# Redesigning an antibody Fv against a helix-turn-helix protein

The target is a bacterial HTH cro/C1-type domain-containing protein.

Target sequence: MSTETIGEKLRHIREEKELPLRKVAALLDIDVAILSKMERGERRITKEVVLKLADIYGYNADDLLVSFLSDKILYEIQDEDLGIEALKVAEERAKYIKANKKK

Starting Fv, numbered sequentially along each chain: VH: QVQLVQSGAEMKKPGASVKVSCKASGYNITDYHIHWVRQAPGQGLEWMGWINPKIDIINYAQKFQDWVTMTRDTSINTAYMELRLRSDDTAVYYCARPLTESRSLVLEDWGQGTLVTVSS VL: DIQMTQSPSFLSASVGDRVTITCRASQGIRIFVAWYQQKPGKAPKLLIYAADNLQRGVPSRFGGSGSGTEFTLTISSLQPEDFATYYCQQDRYSHITFGPGTKVEIK

Structure prediction before any mutation:
């Protein structure tokens, strides 16, 4: 079970590809310090940046977007005692809506 | 319409090198990754790696690390794969383009394949 | 690396039969599997991506399902043009792994 943030996941992917922080920051046209903070979870990462990094790393963009969305959801529910139960209800509602959708 | 046209069949001896070309038409190769996949006679598909032609970043499959060289020439919209051949490298070599630029690992457009035969 | 296996390796069937091919990943890949059809002397053709999304131009008798480590390709009513070899492929990470293939032949 992974507790990895989207930033930590992106850092591990970059490191696996042996790409230096400065090269990736240059490709994104941002400061190295900003990219470093994003990877450590000290600065928010936008969907646009996630998609650009998916292209740079040749990584499955949909898998990264799942991680990105997961982080946003956890931020909303992290201090809610009923957060996990709400997620279970939301999942069931989403499945029902999808199953009843017609072309 | 998108086409990937590969160079013709090659017959080589062990120890020789081969460089297979993959010329794209109908789009600019800097917009998509290019993958290389091979298939030995009667065998399955074996992924060799990809190149991002825009930024010249390459990801080789571990088996092919330091053995295969992938390059491109964006001015003629062409990708290349080169390897030093061993007797067990007889295969059809394909280049392929992914479904979308961000879905870079699902292969939609394939070249016709290049048969490389290695004989002693 | 992630290993992909397929079963059966070989399948003999008649036109009109329902055919099911199974693919298993050595670790969880969520829904990130693609299926390809290959006929002799030709390049593979993409059929399905993300487990159950039918590629444009692929007949509706083809369907996919699964998540995690087990995935299926189903042909609901086999046609003469469907005799081919079928490959699954994981695409969750930055690299590709193909399954070994399932050959579907005329009974």
């Amino acid at each position: 079970m992974s507790t990895e943030t989207i930033g930590e996941k992106l850092r591990h992917i970059r490191e696996e590809k042996e790409l230096p922080l400065r090269k990736v920051a240059a490709l994104l046209d941002i400061d190295v310090a900003i990219l470093s903070k994003m990877e450590r979870g000290e600065r928010r990462i936008t969907k646009e940046v996630v998609l650009k990094l998916a292209d740079i790393y040749g990584y499955n963009a949909d898998d990264l977007l799942v991680s990105f969305l997961s982080d946003k959801i956890l931020y909303e529910i992290q201090d809610e005692d009923l957060g996990i139960e709400a997620l279970k209800v939301a999942e069931e509602r989403a499945k029902y809506i999808k199953a009843n959708k017609k072309k | 319409q998108v086409q990937l046209v590969q160079s013709g069949a090659e017959m080589k001896k062990p120890g020789a090198s081969v460089k297979v070309s993959c010329k794209a038409s109908g789009y600019n190769i800097t917009d998509y990754h290019i993958h290389w996949v091979r298939q030995a006679p009667g065998q399955g598909l074996e992924w060799m790696g990809w190149i991002n032609p825009k930024i010249d970043i390459i990801n080789y499959a571990q088996k092919f690390q330091d053995w295969v060289t992938m390059t491109r020439d964006t001015s003629i919209n062409t990708a290349y794969m080169e390897l030093r051949l061993r007797s067990d490298d007889t295969a059809v070599y394909y280049c392929a383009r992914p479904l979308t630029e961000s879905r870079s690992l699902v292969l939609e457009d394939w070249g016709q394949g290049t048969l490389v035969t290695v004989s002693s | 690396d992630i290993q992909m296996t397929q079963s059966p390796s070989f399948l003999s069937a008649s036109v009109g039969d329902r055919v099911t091919i199974t693919c298993r990943a050595s670790q969880g890949i969520r829904i990130f599997v693609a299926w390809y059809q290959q006929k002799p002397g030709k390049a593979p053709k993409l059929l399905i991506y993300a487990a159950d999304n039918l590629q444009r131009g692929v007949p509706s008798r083809f369907g996919g399902s699964g998540s995690g480590t087990e995935f299926t390709l189903t042909i609901s009513s086999l046609q003469p043009e469907d005799f081919a070899t079928y490959y699954c492929q994981q695409d969750r990470y930055s690299h590709i792994t193909f399954g070994p293939g399932t050959k579907v032949e005329i009974k």

Every structure here is a model, and every verdict on binding is a prediction drawn from the modeled interface, not a measurement.

1. What happens with light R30->L / light Y93->G? The pair is predicted to be beneficial and becomes the incumbent. Light L30 still touches target V66, giving up arginine's salt bridge to target D63 but also its closeness to the positive target K9. In CDR-L3, glycine loses the ring contact with target Y59, keeps the backbone hydrogen bond to target N60 and adds one to target D63. Having no side chain may let the loop settle closer, though either mutation could account for the gain.

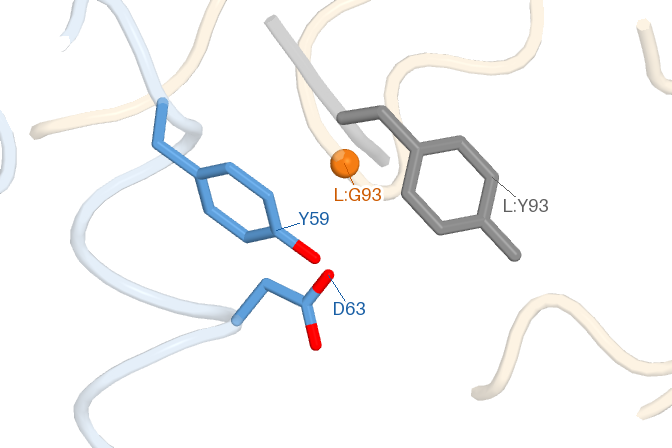
Light Y93->G beside target Y59 and D63, with the old side chain in gray, the new one in orange and target residues in blue. Only one of the repeated predictions is pictured each time, with dashes for its possible hydrogen bonds; only those that persist from model to model count as bonds in the text.

2. How does heavy S102->R / light R92->K / light S94->D fare? It is predicted to be beneficial, and all three mutations are carried forward. In CDR-H3, serine only grazed target D62, whereas arginine forms a salt bridge with it, lies against target L51 and A61, and makes a backbone hydrogen bond to A61. Light K92 preserves the salt bridge to target D63, though near target K9. Light D94 pairs with target K17 despite the nearby acidic E16. Better charge matching is a plausible explanation.

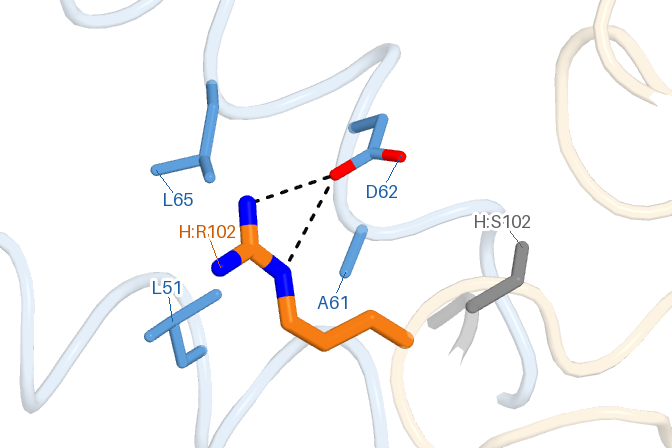
Heavy S102->R with target L51, A61, D62 and L65, the old binder laid onto the new pose.

3. What about heavy T100->S / light N53->K? This variant is predicted to be beneficial and takes over as the incumbent. Neither position, in CDR-H3 and CDR-L2 respectively, makes lasting contact with the target before or after. Heavy L105 does newly reach target Y59, which could reflect a small loop adjustment, but the contacts do not really explain the gain.

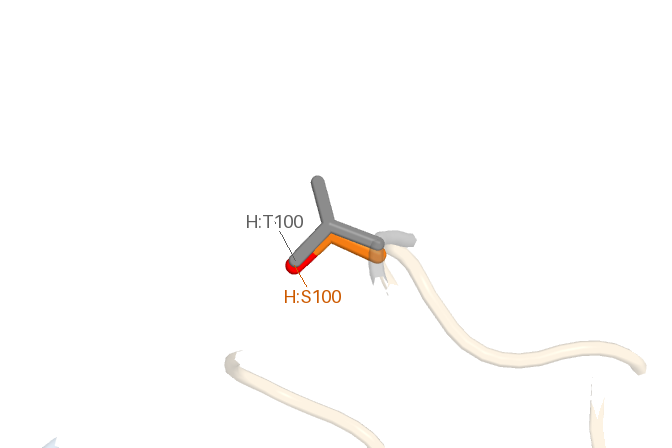
Heavy T100->S, with no target residue close enough to be drawn.

4. Where does heavy I55->T / light F32->Q lead? The change is predicted to be strongly deleterious, so the incumbent stays. In CDR-H2, isoleucine rested against target L27 and I56, and the smaller, more polar threonine reaches only L27. Nearby heavy N52 loses its hydrogen bond to the backbone of target D55. In CDR-L1, phenylalanine spanned target N60, D62 and D63, while glutamine touches and hydrogen bonds to N60 alone. That bond seems a poor trade for the lost coverage.

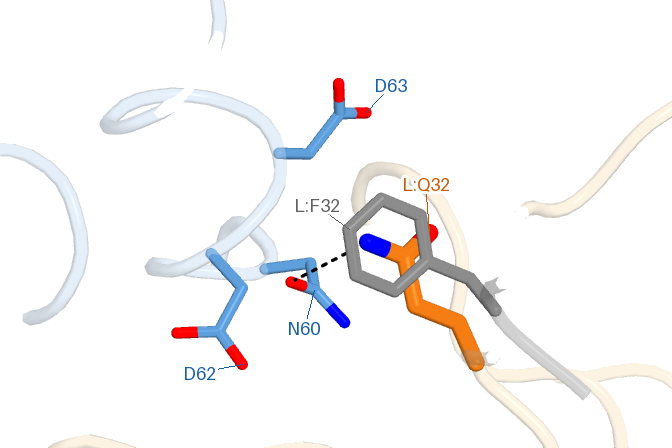
Light F32->Q with target N60, D62 and D63.

5. What is the effect of heavy N52->S / light G93->I? The pair is predicted to be strongly deleterious and is set aside. Serine is shorter than asparagine and no longer reaches the backbone of target D55. Light I93 touches target Y59, but glycine's backbone hydrogen bonds to target N60 and D63 disappear. Both chains lose polar anchors, so either mutation could be responsible.

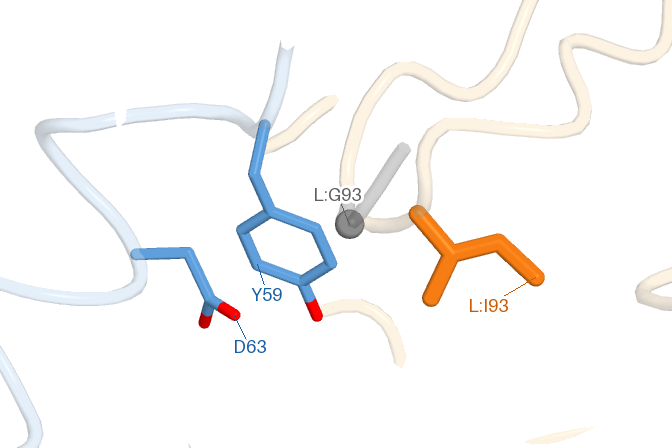
Light G93->I with target Y59 and D63.

6. How does heavy I55->T / light D91->I / light D94->N compare? Against the incumbent, it is predicted to be strongly deleterious. Heavy T55 again misses target I56, and heavy N52 again lets go of target D55. Light I91 keeps its backbone hydrogen bond to target N60, but a hydrocarbon side chain cannot supply the one aspartate added. Light N94 resembles aspartate in shape but has no charge, retaining target Y59 and losing the salt bridge to target K17.

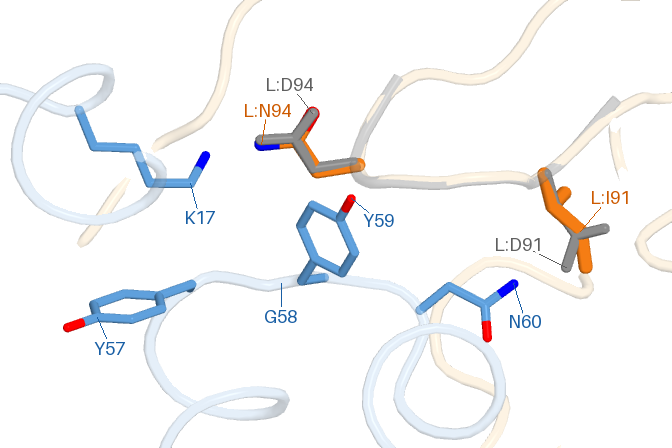
Light D94->N / light D91->I with target K17, Y57, G58, Y59 and N60.

7. What comes of heavy E101->S / heavy S104->K / light D91->G? The combination is predicted to be deleterious and is not kept. Heavy position 101 stays clear of the target. Where serine only brushed target G58 and Y59, heavy K104 lies along target A54, D55 and G58 and forms a salt bridge with D55. However, light G91 has no side chain to offer target N60, and heavy R102, R103 and L105 each lose contact. Those losses may outweigh the new charge pair.

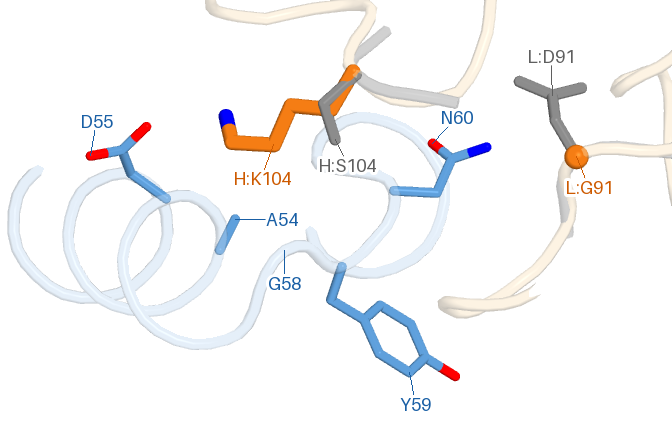
Heavy S104->K / light D91->G with target A54, D55, G58, Y59 and N60.

8. What does light G93->M / light D94->Q do? This variant is predicted to be highly deleterious, leaving the incumbent in place. Methionine only skims target Y59 and loses the backbone hydrogen bonds to target N60 and D63. Glutamine replaces the salt bridge to target K17 with neutral hydrogen bonds to target E16 and K17. Removing the acid beside E16 looks chemically sensible, but evidently does not make up for what the loop gives away.

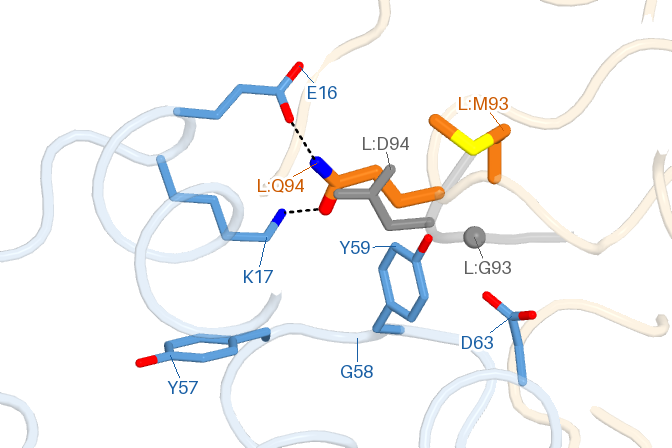
Light D94->Q / light G93->M with target E16, K17, Y57, G58, Y59 and D63.

9. And light K92->D / light G93->Y? These mutations are predicted to be strongly deleterious and go no further. Reversing the charge at light 92 turns a salt bridge with target D63 into a meeting of like charges, although its backbone finds a hydrogen bond to target Y59. Light Y93 only grazes target Y59 and N60, without glycine's backbone bonds. Heavy I57 and L105 also lose their grip on the target, suggesting a disturbance beyond CDR-L3.

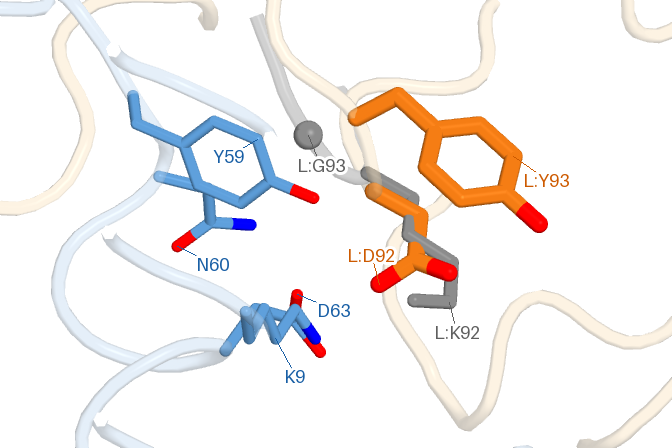
Light K92->D / light G93->Y with target K9, Y59, N60 and D63.

10. How does the model respond to heavy S104->H / light G93->P? The pair is predicted to be strongly deleterious, and the incumbent holds. Histidine makes fuller contact with target G58 and Y59 and hydrogen bonds to the Y59 backbone, but its neighbor heavy L105 leaves target Y59 and N60. Light P93 touches Y59 and keeps the N60 backbone bond, yet loses the one to target D63. Proline's rigidity and lack of an amide hydrogen may suit this spot poorly.

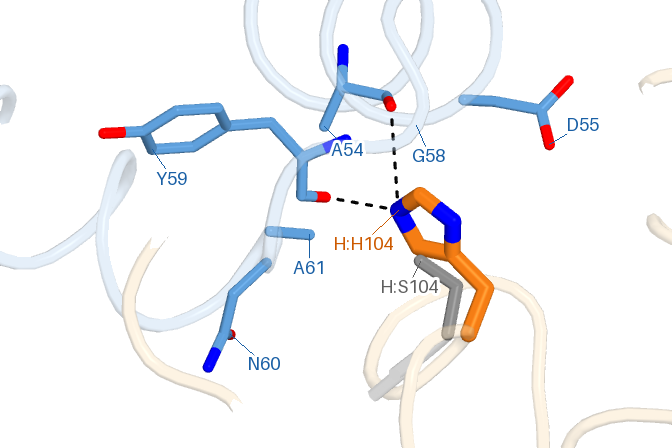
Heavy S104->H with target A54, D55, G58, Y59, N60 and A61.

11. What follows from heavy I55->T / light D94->S? The result is predicted to be deleterious, and neither mutation is kept. Threonine now hardly reaches target L27 and misses I56. As in every variant with heavy T55, the heavy N52 bond to target D55 vanishes, hinting that isoleucine helps seat CDR-H2. Light S94, the starting residue, keeps target Y59 but cannot form a salt bridge with target K17.

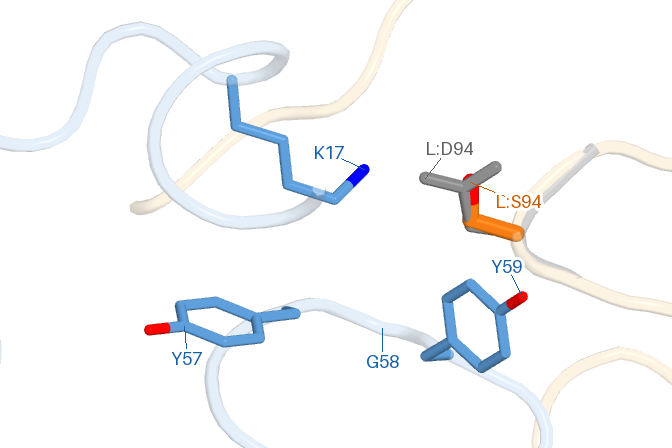
Light D94->S with target K17, Y57, G58 and Y59.

12. How about heavy R102->E / light D91->Y? This variant is predicted to be deleterious and is dropped. Glutamate removes the like-charge pairing with target K47, but loses the salt bridge to target D62 and the backbone bond to target A61, making only glancing contact with L51 and A61. Light Y91 leans on target N60 and keeps its backbone bond there, without aspartate's side-chain bond. An acid is probably a poor match so near D62.

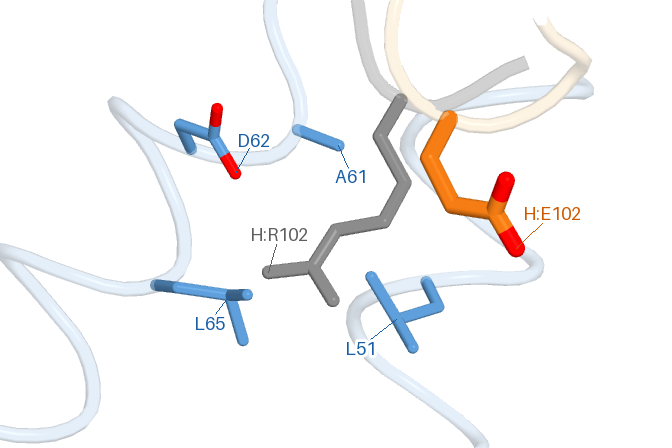
Heavy R102->E with target L51, A61, D62 and L65.

13. What happens with light F32->V / light D94->Y? The pair is predicted to be severely deleterious, so the incumbent remains. The model cannot place this variant on the target with confidence, and its contacts cannot be read. Valine is much smaller than the ring that covered target N60, D62 and D63, and tyrosine lacks the charge that paired with target K17, but these are only possible causes.

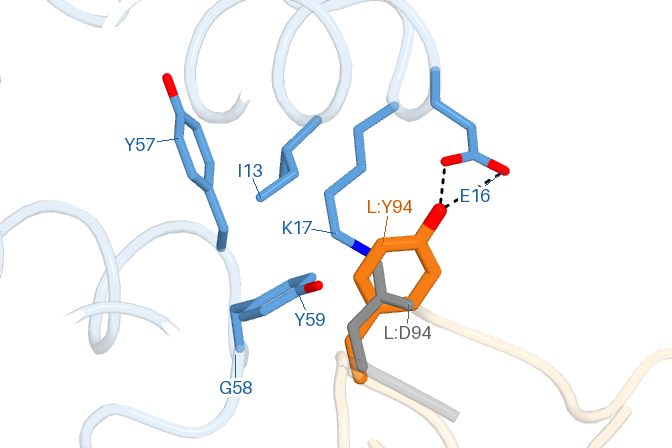
Light D94->Y with target I13, E16, K17, Y57, G58 and Y59.

14. Where does light L30->V / light G93->Y land? It is predicted to be strongly deleterious and is not carried forward. The shorter valine falls out of contact with target V66. Light Y93 recovers its starting arrangement, against target Y59 and bonded to the N60 backbone, but lacks the bond to target D63. Every replacement for this glycine has lost that bond, although each came with another mutation.

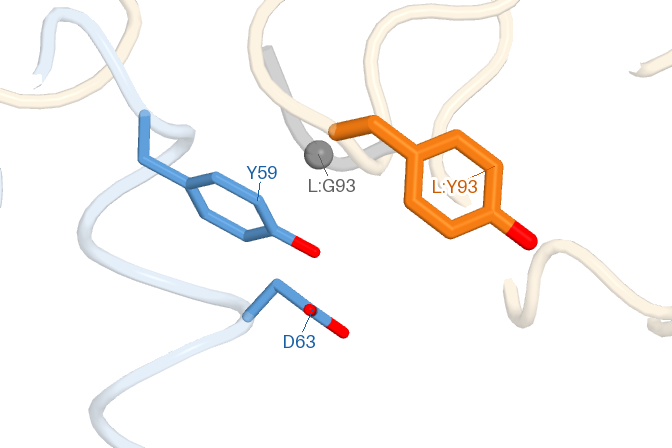
Light G93->Y with target Y59 and D63.

15. What is the verdict on heavy N59->R / light D94->T? The change is predicted to be deleterious, and the incumbent stands. In CDR-H2, asparagine only brushed target K17, and arginine now puts a positive charge beside it. Light T94 keeps target Y59 and hydrogen bonds to the backbone of target Y57 and G58, but gives up the K17 salt bridge. That lysine thus swaps an attractive partner for a repulsive one, a likely source of the penalty.

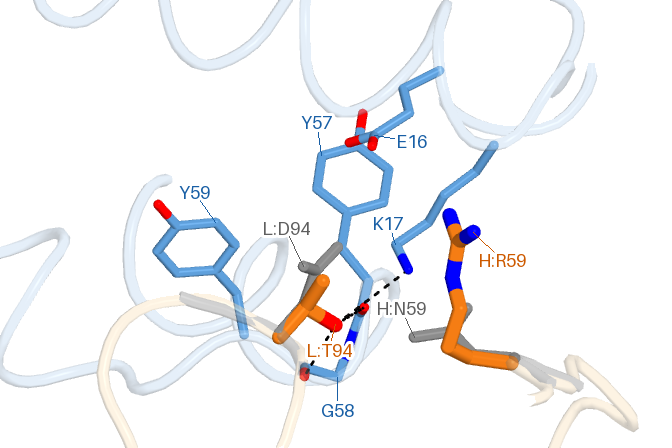
Light D94->T / heavy N59->R with target E16, K17, Y57, G58 and Y59.

16. How does heavy R103->E / light F32->Y turn out? It is predicted to be strongly deleterious and is set aside. Arginine formed a salt bridge with target D62, whereas glutamate, carrying the same charge as D62, stays off the target. Heavy R102 also loses its backbone bond to target A61. Light Y32 still covers D62 and D63 and hydrogen bonds to the D63 backbone, but leaves target N60. The charge reversal is a natural suspect, though it is not isolated here.

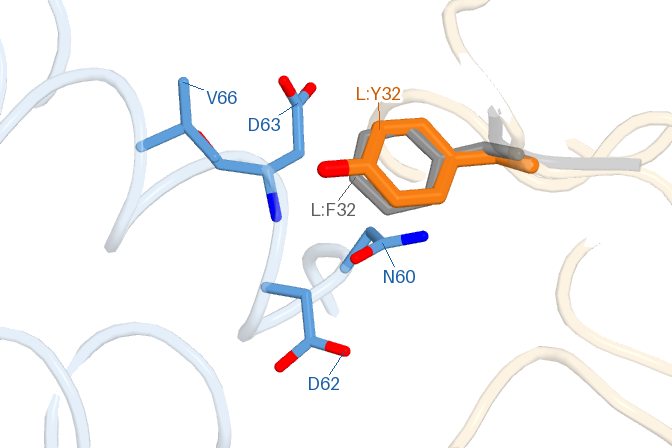
Light F32->Y with target N60, D62, D63 and V66.

17. What of heavy N52->D / light F32->L? The pair is predicted to be strongly deleterious, and the incumbent is unchanged. Aspartate lacks asparagine's hydrogen-donating amide, which may be why the bond to the target D55 backbone fades to a faint touch. Heavy I55 also slips off target I56. Light L32 keeps target N60 and D63 but misses D62, covering less than the flat ring did.

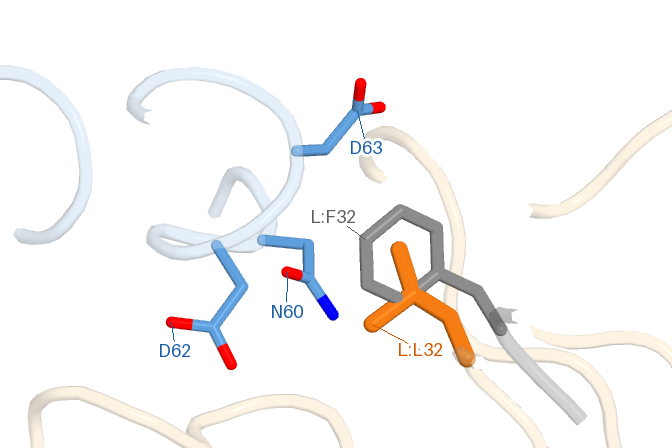
Light F32->L with target N60, D62 and D63.

18. What results from heavy N52->V / heavy I55->W / heavy R102->F? This variant is predicted to be deleterious and is not adopted. Valine cannot hydrogen bond through its side chain to target D55, although heavy H33 gains a bond to that residue. Tryptophan maintains the contacts with target L27 and I56. Phenylalanine sits against target L51 and A61 and keeps the A61 backbone bond, but forfeits the salt bridge to target D62. Hydrophobic contact appears not to replace the lost polar pairings.

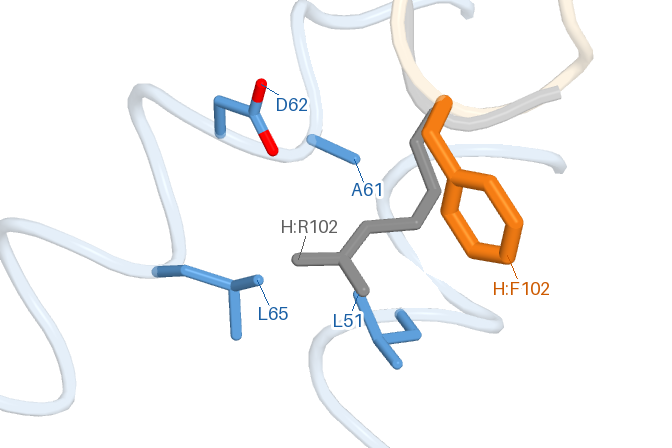
Heavy R102->F with target L51, A61, D62 and L65.

The best design overall is variant 3, carrying heavy T100->S / heavy S102->R / light R30->L / light R92->K / light Y93->G / light S94->D / light N53->K. It is predicted to bind far better than the starting Fv, with moderate confidence in the modeled interface.

Final sequence: VH: QVQLVQSGAEMKKPGASVKVSCKASGYNITDYHIHWVRQAPGQGLEWMGWINPKIDIINYAQKFQDWVTMTRDTSINTAYMELRLRSDDTAVYYCARPLSERRSLVLEDWGQGTLVTVSS VL: DIQMTQSPSFLSASVGDRVTITCRASQGILIFVAWYQQKPGKAPKLLIYAADKLQRGVPSRFGGSGSGTEFTLTISSLQPEDFATYYCQQDKGDHITFGPGTKVEIK

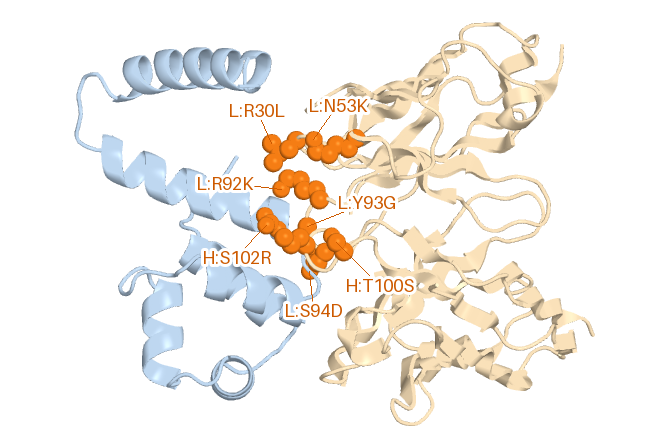
The final complex, with the target in pale blue, the binder in pale orange and side chains that differ from the start as orange spheres.

So what does this target want from a binder? Mutations always came in groups, so preferences at single positions remain inferences. The predictions favor an interface centered on target D55 through D63, with charges matched to their partners: arginines at heavy 102 and 103 for target D62, lysine at light 92 for target D63, and aspartate at light 94 for target K17.

They also favor specific hydrogen bonds. Glycine at light 93 bonds through its backbone to target N60 and D63, aspartate at light 91 holds N60, and heavy H33 and N52 engage the backbone of target D55. Around these, the predictions favor hydrophobic side chains large enough to reach: light F32 across target N60, D62 and D63, light L30 on V66, heavy I55 on L27 and I56, and heavy L105 on Y59 and N60. Heavy W50 and I57, never varied, cover target Y57, G58 and L19.

The predictions argue against acids facing target D62 or D63, a positive charge beside target K17, neutralizing light D94, replacing light G93 or heavy N52, and shrinking the hydrophobic contacts. A new hydrogen bond or salt bridge is not expected to help if established contacts are lost along the way.